# Designing a minibinder against an M48 family metallopeptidase

The binder covers an exposed strand, its flanking loops and a neighbouring helical surface on an M48 family metallopeptidase from Sulfolobaceae. All structures and binding effects described here come from computation, and none is measured.

Target sequence: MPTLDTPHSILNEVIRDVLKRWGKSTRAEVQLMPFNPSILGFVRAGQETIYVNTVPLSGVNHDNLGQYLYVVILHEYLHLLGVADEREVRRMTLEIVDEKFGESSFAHNLSLNLADPRDVMLMNSWKNGRPHTYM

Starting binder, 64 residues: SEEEDLEYGSFTLHLTPRNADRLERRFKRSRDEVARFLLLMVREFLASGAEEQTIYIWYVRRKR

Co-folded model of the target and the binder:
Amino acid sequence: MPTLDTPHSILNEVIRDVLKRWGKSTRAEVQLMPFNPSILGFVRAGQETIYVNTVPLSGVNHDNLGQYLYVVILHEYLHLLGVADEREVRRMTLEIVDEKFGESSFAHNLSLNLADPRDVMLMNSWKNGRPHTYM
Amino acid sequence: SEEEDLEYGSFTLHLTPRNADRLERRFKRSRDEVARFLLLMVREFLASGAEEQTIYIWYVRRKR
Repeated sequence: MPTLDTPHSILNEVIRDVLKRWGKSTRAEVQLMPFNPSILGFVRAGQETIYVNTVPLSGVNHDNLGQYLYVVILHEYLHLLGVADEREVRRMTLEIVDEKFGESSFAHNLSLNLADPRDVMLMNSWKNGRPHTYM
Repeated sequence: SEEEDLEYGSFTLHLTPRNADRLERRFKRSRDEVARFLLLMVREFLASGAEEQTIYIWYVRRKR
């Protein structure tokens, strides 16, 4: 379904949109590959590759694939730019997404950081205790 | 325990050699899928010899 050309095209849009809005850019690449189904994507600080998990993509309605990829790629791209604070990344993401797609969009709902996971993907996730960081 | 019922959108993993040993032991015992992924990241970090690494992860979990 998604191809390297499609994710690359979306990454180029993200880079242009961020440059236009905040005057910043960095070199980035995107790689689609399968890994743990509970992970949408990740990046390592100081590196250039945005990893996007193909497993959750299979659960995204076809009409929403572009917006899904845009949001995931944008979120991680902001981290590559050096934005460490997750709340700041979410605020910046919502700003662009609402301008680009509207406040009623799939992208908007995803950008609110998954208040309802059914809007993000329809895949079955394991339900286990997780050692935690939210204290 | 509340951590099994929560859904998270993003997670930041800050690794140093010292905390990575502790986190490996913690994640190794967990059955949580996010923790399994974090274990892989910790093990890669330990094998790399780096002095530190920050990893930004976006995840989703179904809450029941």

At the start, the binder's second strand pairs with the target backbone between Ser38 and Ala45, while its second helix rests against target Phe35, Ile39 and Phe42. Each candidate adds one mutation to the running best and is compared with it.

## The first helix and the two strands

What does L23K do in the binder's first helix?

The modelled interface improves, and this candidate becomes the running best. Neither leucine nor lysine makes steady contact with the target here, so the contacts do not explain the gain. The binder shifts, and its Thr12 loses a hydrogen bond to target Glu86.

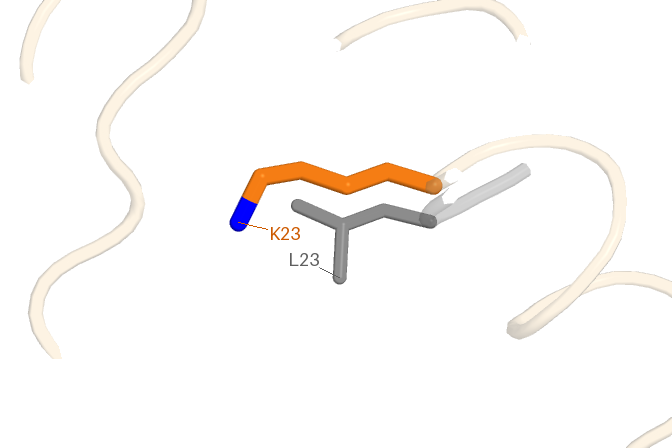
Close-up of L23K, with the old side chain gray and the new one orange; target residues, blue elsewhere, are too distant to be drawn. Dashes in these pictures mark polar contacts in a single prediction; a bond that most other predictions lack is treated as absent in the text.

How does Y56T fare on the second strand?

It is predicted to diminish binding, so Tyr56 stays. Threonine keeps the backbone hydrogen bond with target Val43 and still touches His79, but the pose changes and packing against Val43 and Ala84 is lost. It probably lacks tyrosine's reach.

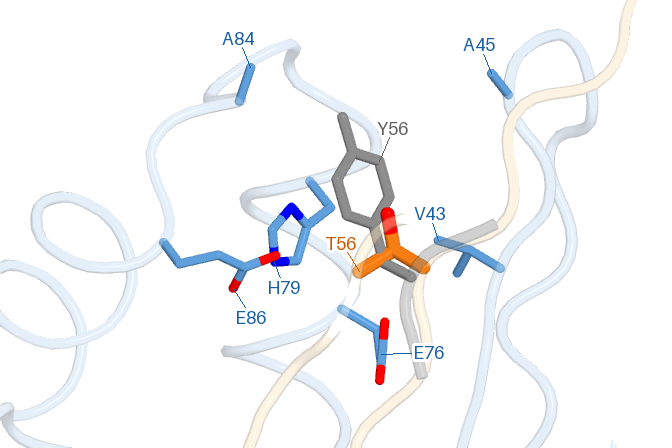
Y56T with target Val43, Ala45, Glu76, His79, Ala84 and Glu86.

What happens with Y8V on the first strand?

The modelled interface is essentially unchanged, and the mutation is not kept. Tyrosine lies against target Leu40 and Asn113, whereas valine reaches only Asn113. As the binder moves, its Val60 gains packing against target Ser38, which may compensate.

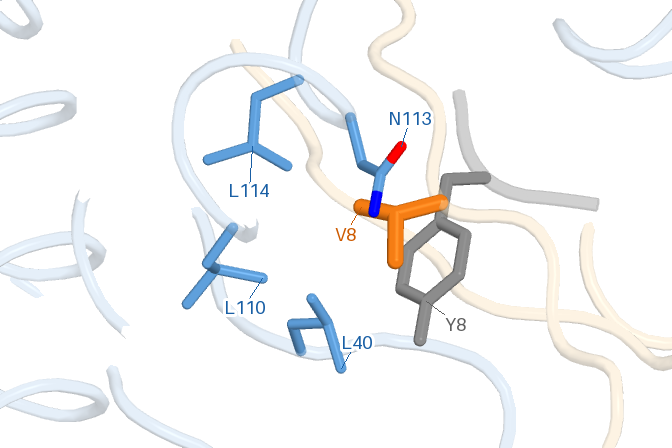
Y8V beside target Leu40, Leu110, Asn113 and Leu114.

And T12R, further along that strand?

Predicted binding holds about level, so Thr12 remains. Threonine only grazes target Glu86, and arginine finds no steady partner despite its complementary charge. Binder Tyr8 also loses touch with target Asn113.

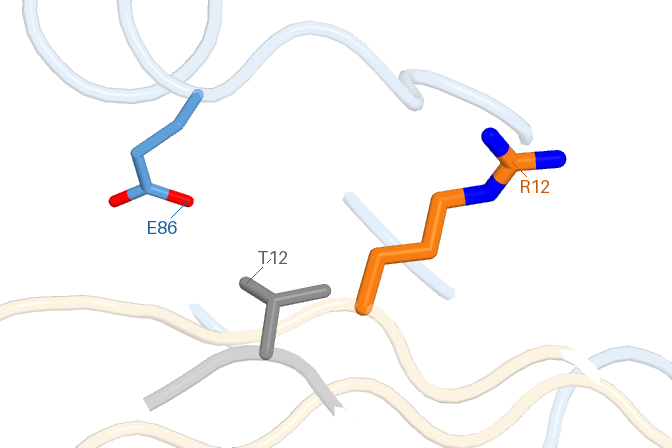
T12R near target Glu86.

What follows from Q53T on the second strand?

The modelled interface deteriorates, and Gln53 is retained. Glutamine rests against target Arg44 and hydrogen-bonds to Gln47 and the Ala45 backbone, while threonine merely brushes Arg44. It seems too short for those partners, and a new hydrogen bond from binder Glu33 to target Ser38 in the shifted pose apparently cannot compensate.

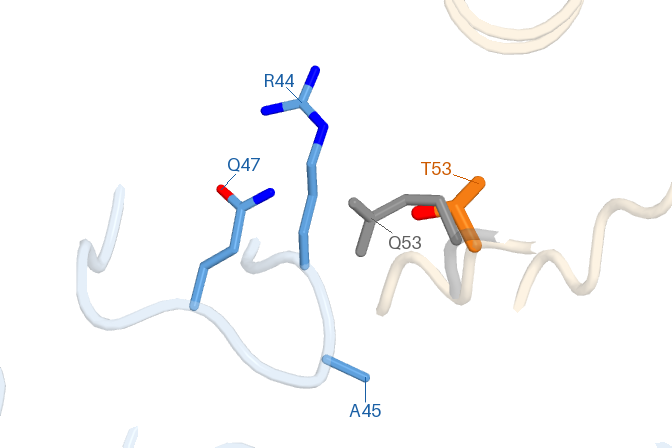
Q53T with target Arg44, Ala45 and Gln47.

## The second helix

What is the effect of F37Y?

It is predicted to diminish binding sharply and is discarded. Phenylalanine nestles among target Phe35, Asn36, Ile39 and Phe42. Tyrosine loses Phe42, the pose moves, and binder Val34 and Tyr59 both leave target Ile39, although contacts form elsewhere with target Arg90 and Ser38. The added hydroxyl probably fits poorly in this largely nonpolar patch.

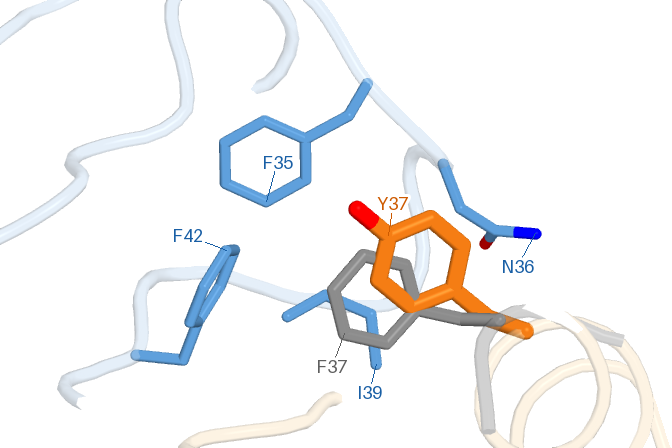
F37Y among target Phe35, Asn36, Ile39 and Phe42.

## The first strand and the target's tail

How does the interface respond to F11L?

The modelled interface improves, and Leu11 joins the running best. Phenylalanine has no steady partner, whereas leucine meets target Met135. The binder repositions, and its Thr12 now touches target Tyr134 and forms backbone hydrogen bonds with Thr133 and Met135. The smaller nonpolar side chain may let the target's C-terminal tail pair with this strand.

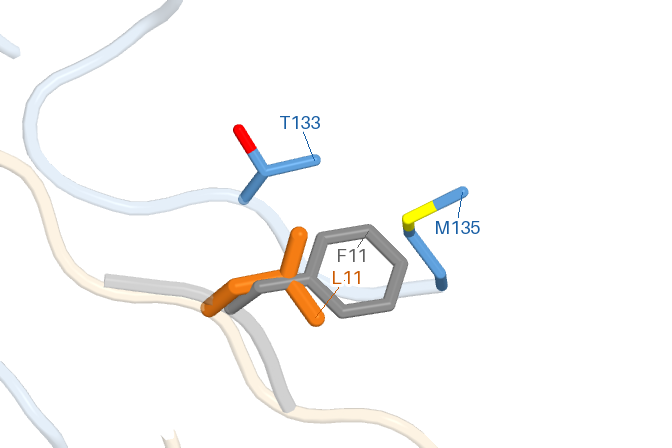
F11L with target Thr133 and Met135.

What about S10Y next door?

Predicted binding hardly moves, and Ser10 stays. Serine hydrogen-bonds to target Glu86 and His132 and pairs with the Thr133 backbone. Tyrosine gives up those bonds but lies against His75 as well as Glu86, apparently an even trade.

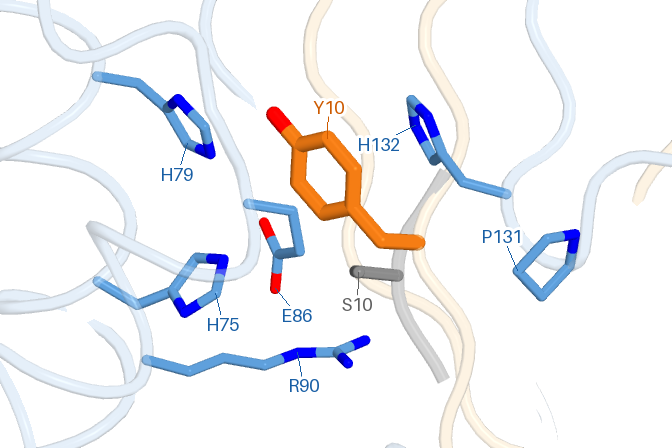
S10Y with target His75, His79, Glu86, Arg90, Pro131 and His132.

## The second strand and the target's helices

What comes of W58Y?

The modelled interface is about as good as before, so the running best stands. Tyrosine preserves tryptophan's backbone bonds with target Leu40 and Gly41 and its packing against Leu40, Val71, Val72, His75 and Leu114. It adds a hydrogen bond with Glu76, amid mixed gains and losses elsewhere. Either ring seems able to fill this space.

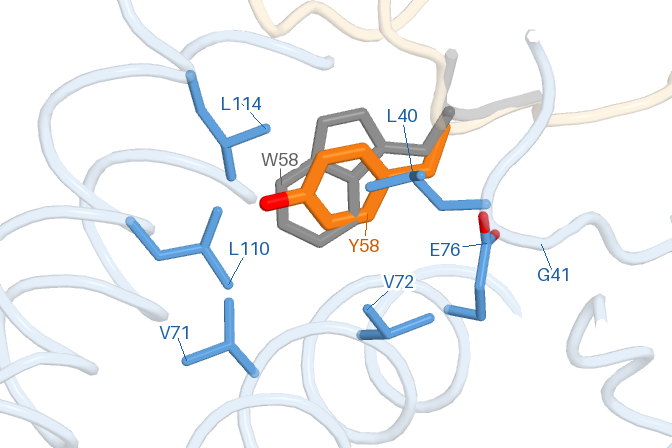
W58Y among target Leu40, Gly41, Val71, Val72, Glu76, Leu110 and Leu114.

How does the Y59N candidate compare?

Its modelled interface deteriorates, and it is dropped. Tyrosine leans on target Ile39, while asparagine only skims Ser38, Ile39 and Leu40. The pose changes, and binder Leu11 and Thr12 lose contacts with the target's tail, suggesting that the ring helps hold the binder in position.

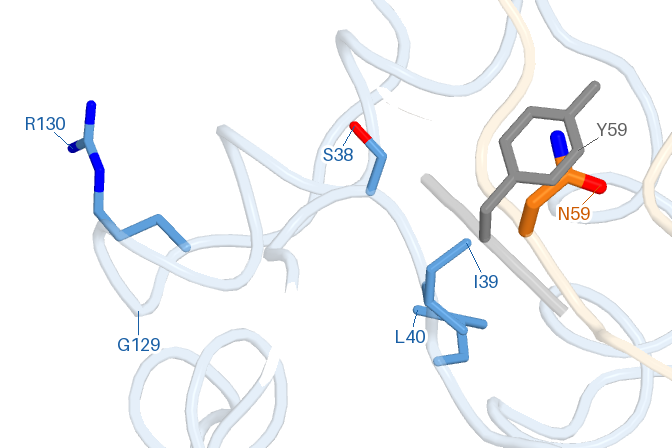
Y59N with target Ser38, Ile39, Leu40, Gly129 and Arg130.

What happens when Y56F removes a hydroxyl?

The mutation is predicted to diminish binding and is left behind. Phenylalanine retains tyrosine's contacts with target Val43, His79 and Ala84, so local contacts offer no explanation. Further away, binder Leu11 loses target Met135 and binder Thr12 loses target Tyr134. Together with Y56T, this suggests that both the ring and its hydroxyl matter.

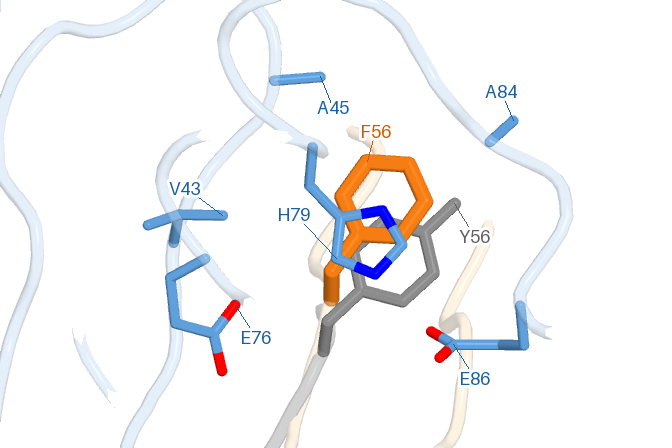
Y56F beside target Val43, Ala45, Glu76, His79, Ala84 and Glu86.

What happens when W58R introduces a positive charge?

The mutation is predicted to boost binding and is carried forward. Arginine keeps the backbone pairing and the packing against target Leu40, His75 and Leu114, but gives up Val71 and Val72. In exchange, it forms salt bridges with Glu76 and Glu86 and hydrogen bonds to His75 and His79.

Its long stem and charged tip probably suit this partly acidic pocket better than either aromatic ring. The accompanying shift brings binder Ser10 to the backbone of target Leu114 and costs some contacts, including that of binder Leu11 with target Met135.

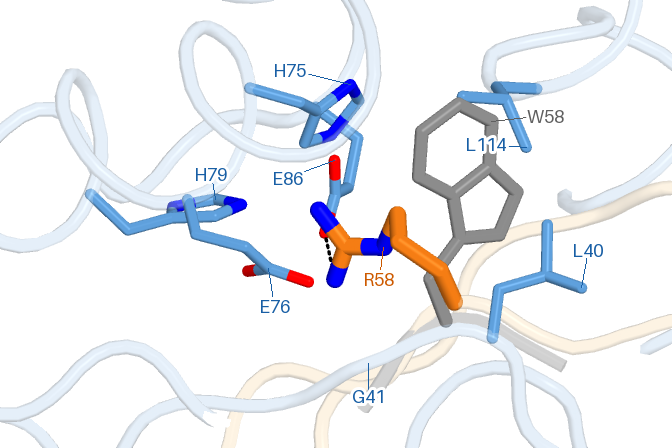
W58R among target Leu40, Gly41, His75, Glu76, His79, Glu86 and Leu114.

## Around the edges of the interface

What does K23F do in the first helix?

The modelled interface deteriorates markedly, so Lys23 stays. In the running best, lysine now lies against target Met135 and hydrogen-bonds to its backbone. Phenylalanine cannot donate that bond and instead meets target Trp126 in an altered pose. Since lysine also outperforms leucine, a polar, charged side chain seems preferable here.

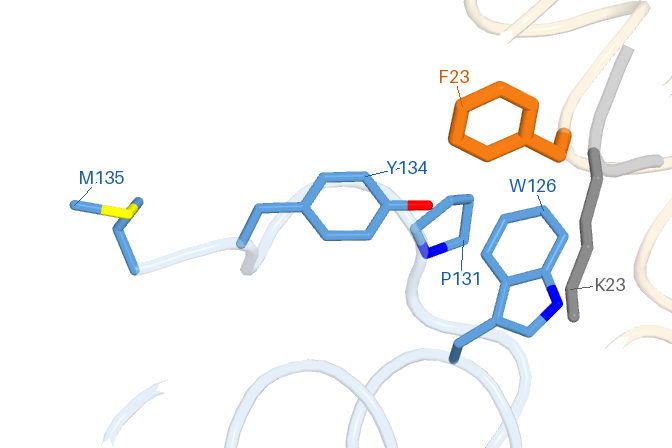
K23F with target Trp126, Pro131, Tyr134 and Met135.

How does S10T affect the first strand?

It is predicted to diminish binding and is not adopted. Serine now touches target Glu86 and has hydrogen bonds with Asp119 and the Leu114 backbone. Threonine adds a bond to Asp119 but replaces the Leu114 bond with packing, while binder Tyr56 loses target Ala45. The extra methyl may disturb the local geometry.

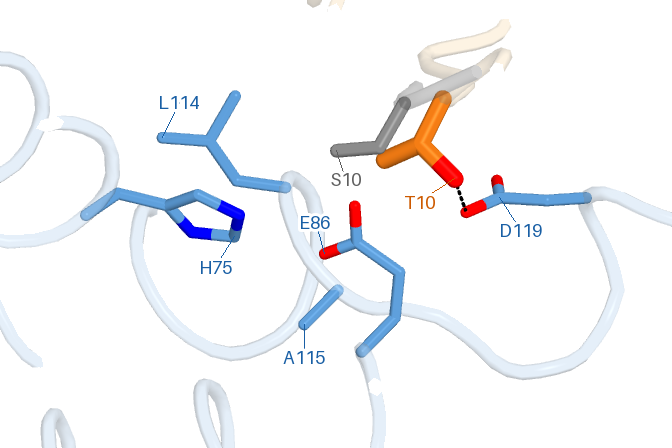
S10T with target His75, Glu86, Leu114, Ala115 and Asp119.

And S10H at the same position?

Here the modelled interface deteriorates greatly, and serine is kept. Histidine retains only the contact with target Glu86. The pose shifts, and binder Arg58 loses packing against target Leu40 and Glu76, although binder Gln53 regains hydrogen bonds. Size alone cannot explain this, because tyrosine is tolerated alongside Trp58; the site may be more restrictive with Arg58 present.

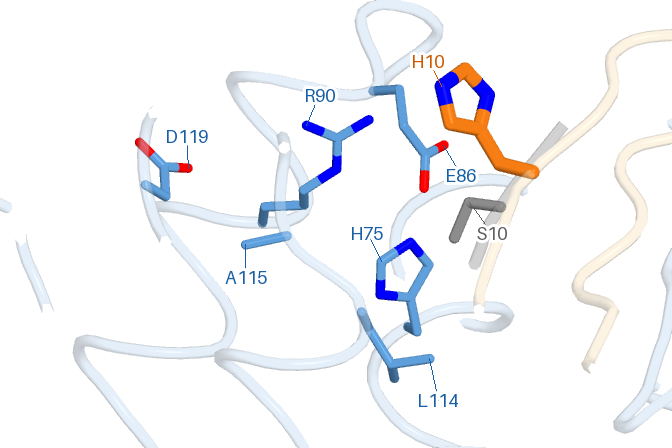
S10H with target His75, Glu86, Arg90, Leu114, Ala115 and Asp119.

What does R64K do at the binder's C-terminus?

Predicted binding is much the same, and Arg64 remains. Neither side chain engages the target steadily and both are positive, which probably explains the indifference.

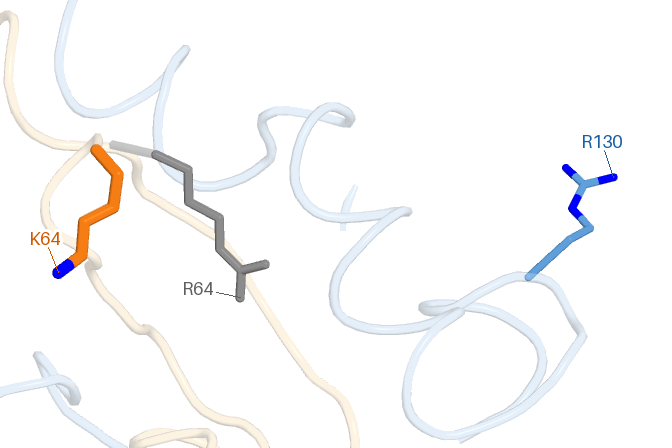
R64K near target Arg130.

## The whole interface

The best design overall carries F11L, L23K and W58R. Its interface is predicted with confidence, and its modelled binding is far better than that of the start.

Final binder: SEEEDLEYGSLTLHLTPRNADRKERRFKRSRDEVARFLLLMVREFLASGAEEQTIYIRYVRRKR

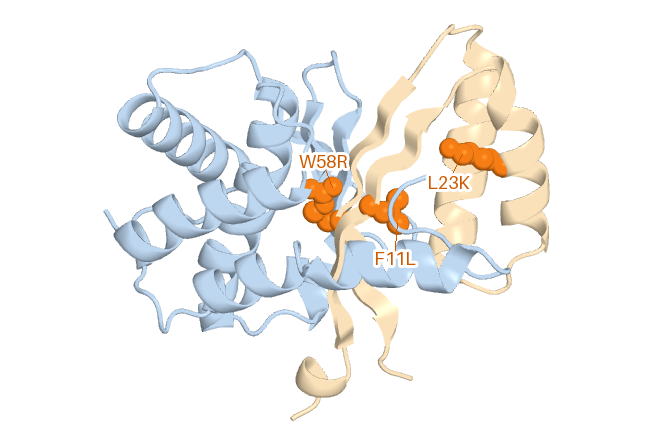
The final complex, with the target pale blue, the binder pale orange and the side chains that differ from the start as orange spheres.

What does this target want from a binder?

The predictions favor a strand paired with the target backbone from Ser38 to Ala45. On that binder strand, they favor a long polar Gln53, tyrosines at 56 and 59, and Arg58 reaching target Glu76 and Glu86. On the binder's second helix, Phe37 covers the nonpolar patch around target Ile39 and Phe42, while Glu44, never varied, forms a salt bridge with target Arg44.

They also favor engaging the target's tail through binder Lys23 and the Thr12 backbone, with leucine at 11 and a small, hydrogen-bonding serine at 10. Binder positions 8, 12 and 64 tolerate the substitutions tried. The predictions argue against shortening the side chains at 53, 56 or 59, removing the hydroxyl at 56, adding one at 37, making 23 hydrophobic, or placing threonine or histidine at 10 alongside Arg58.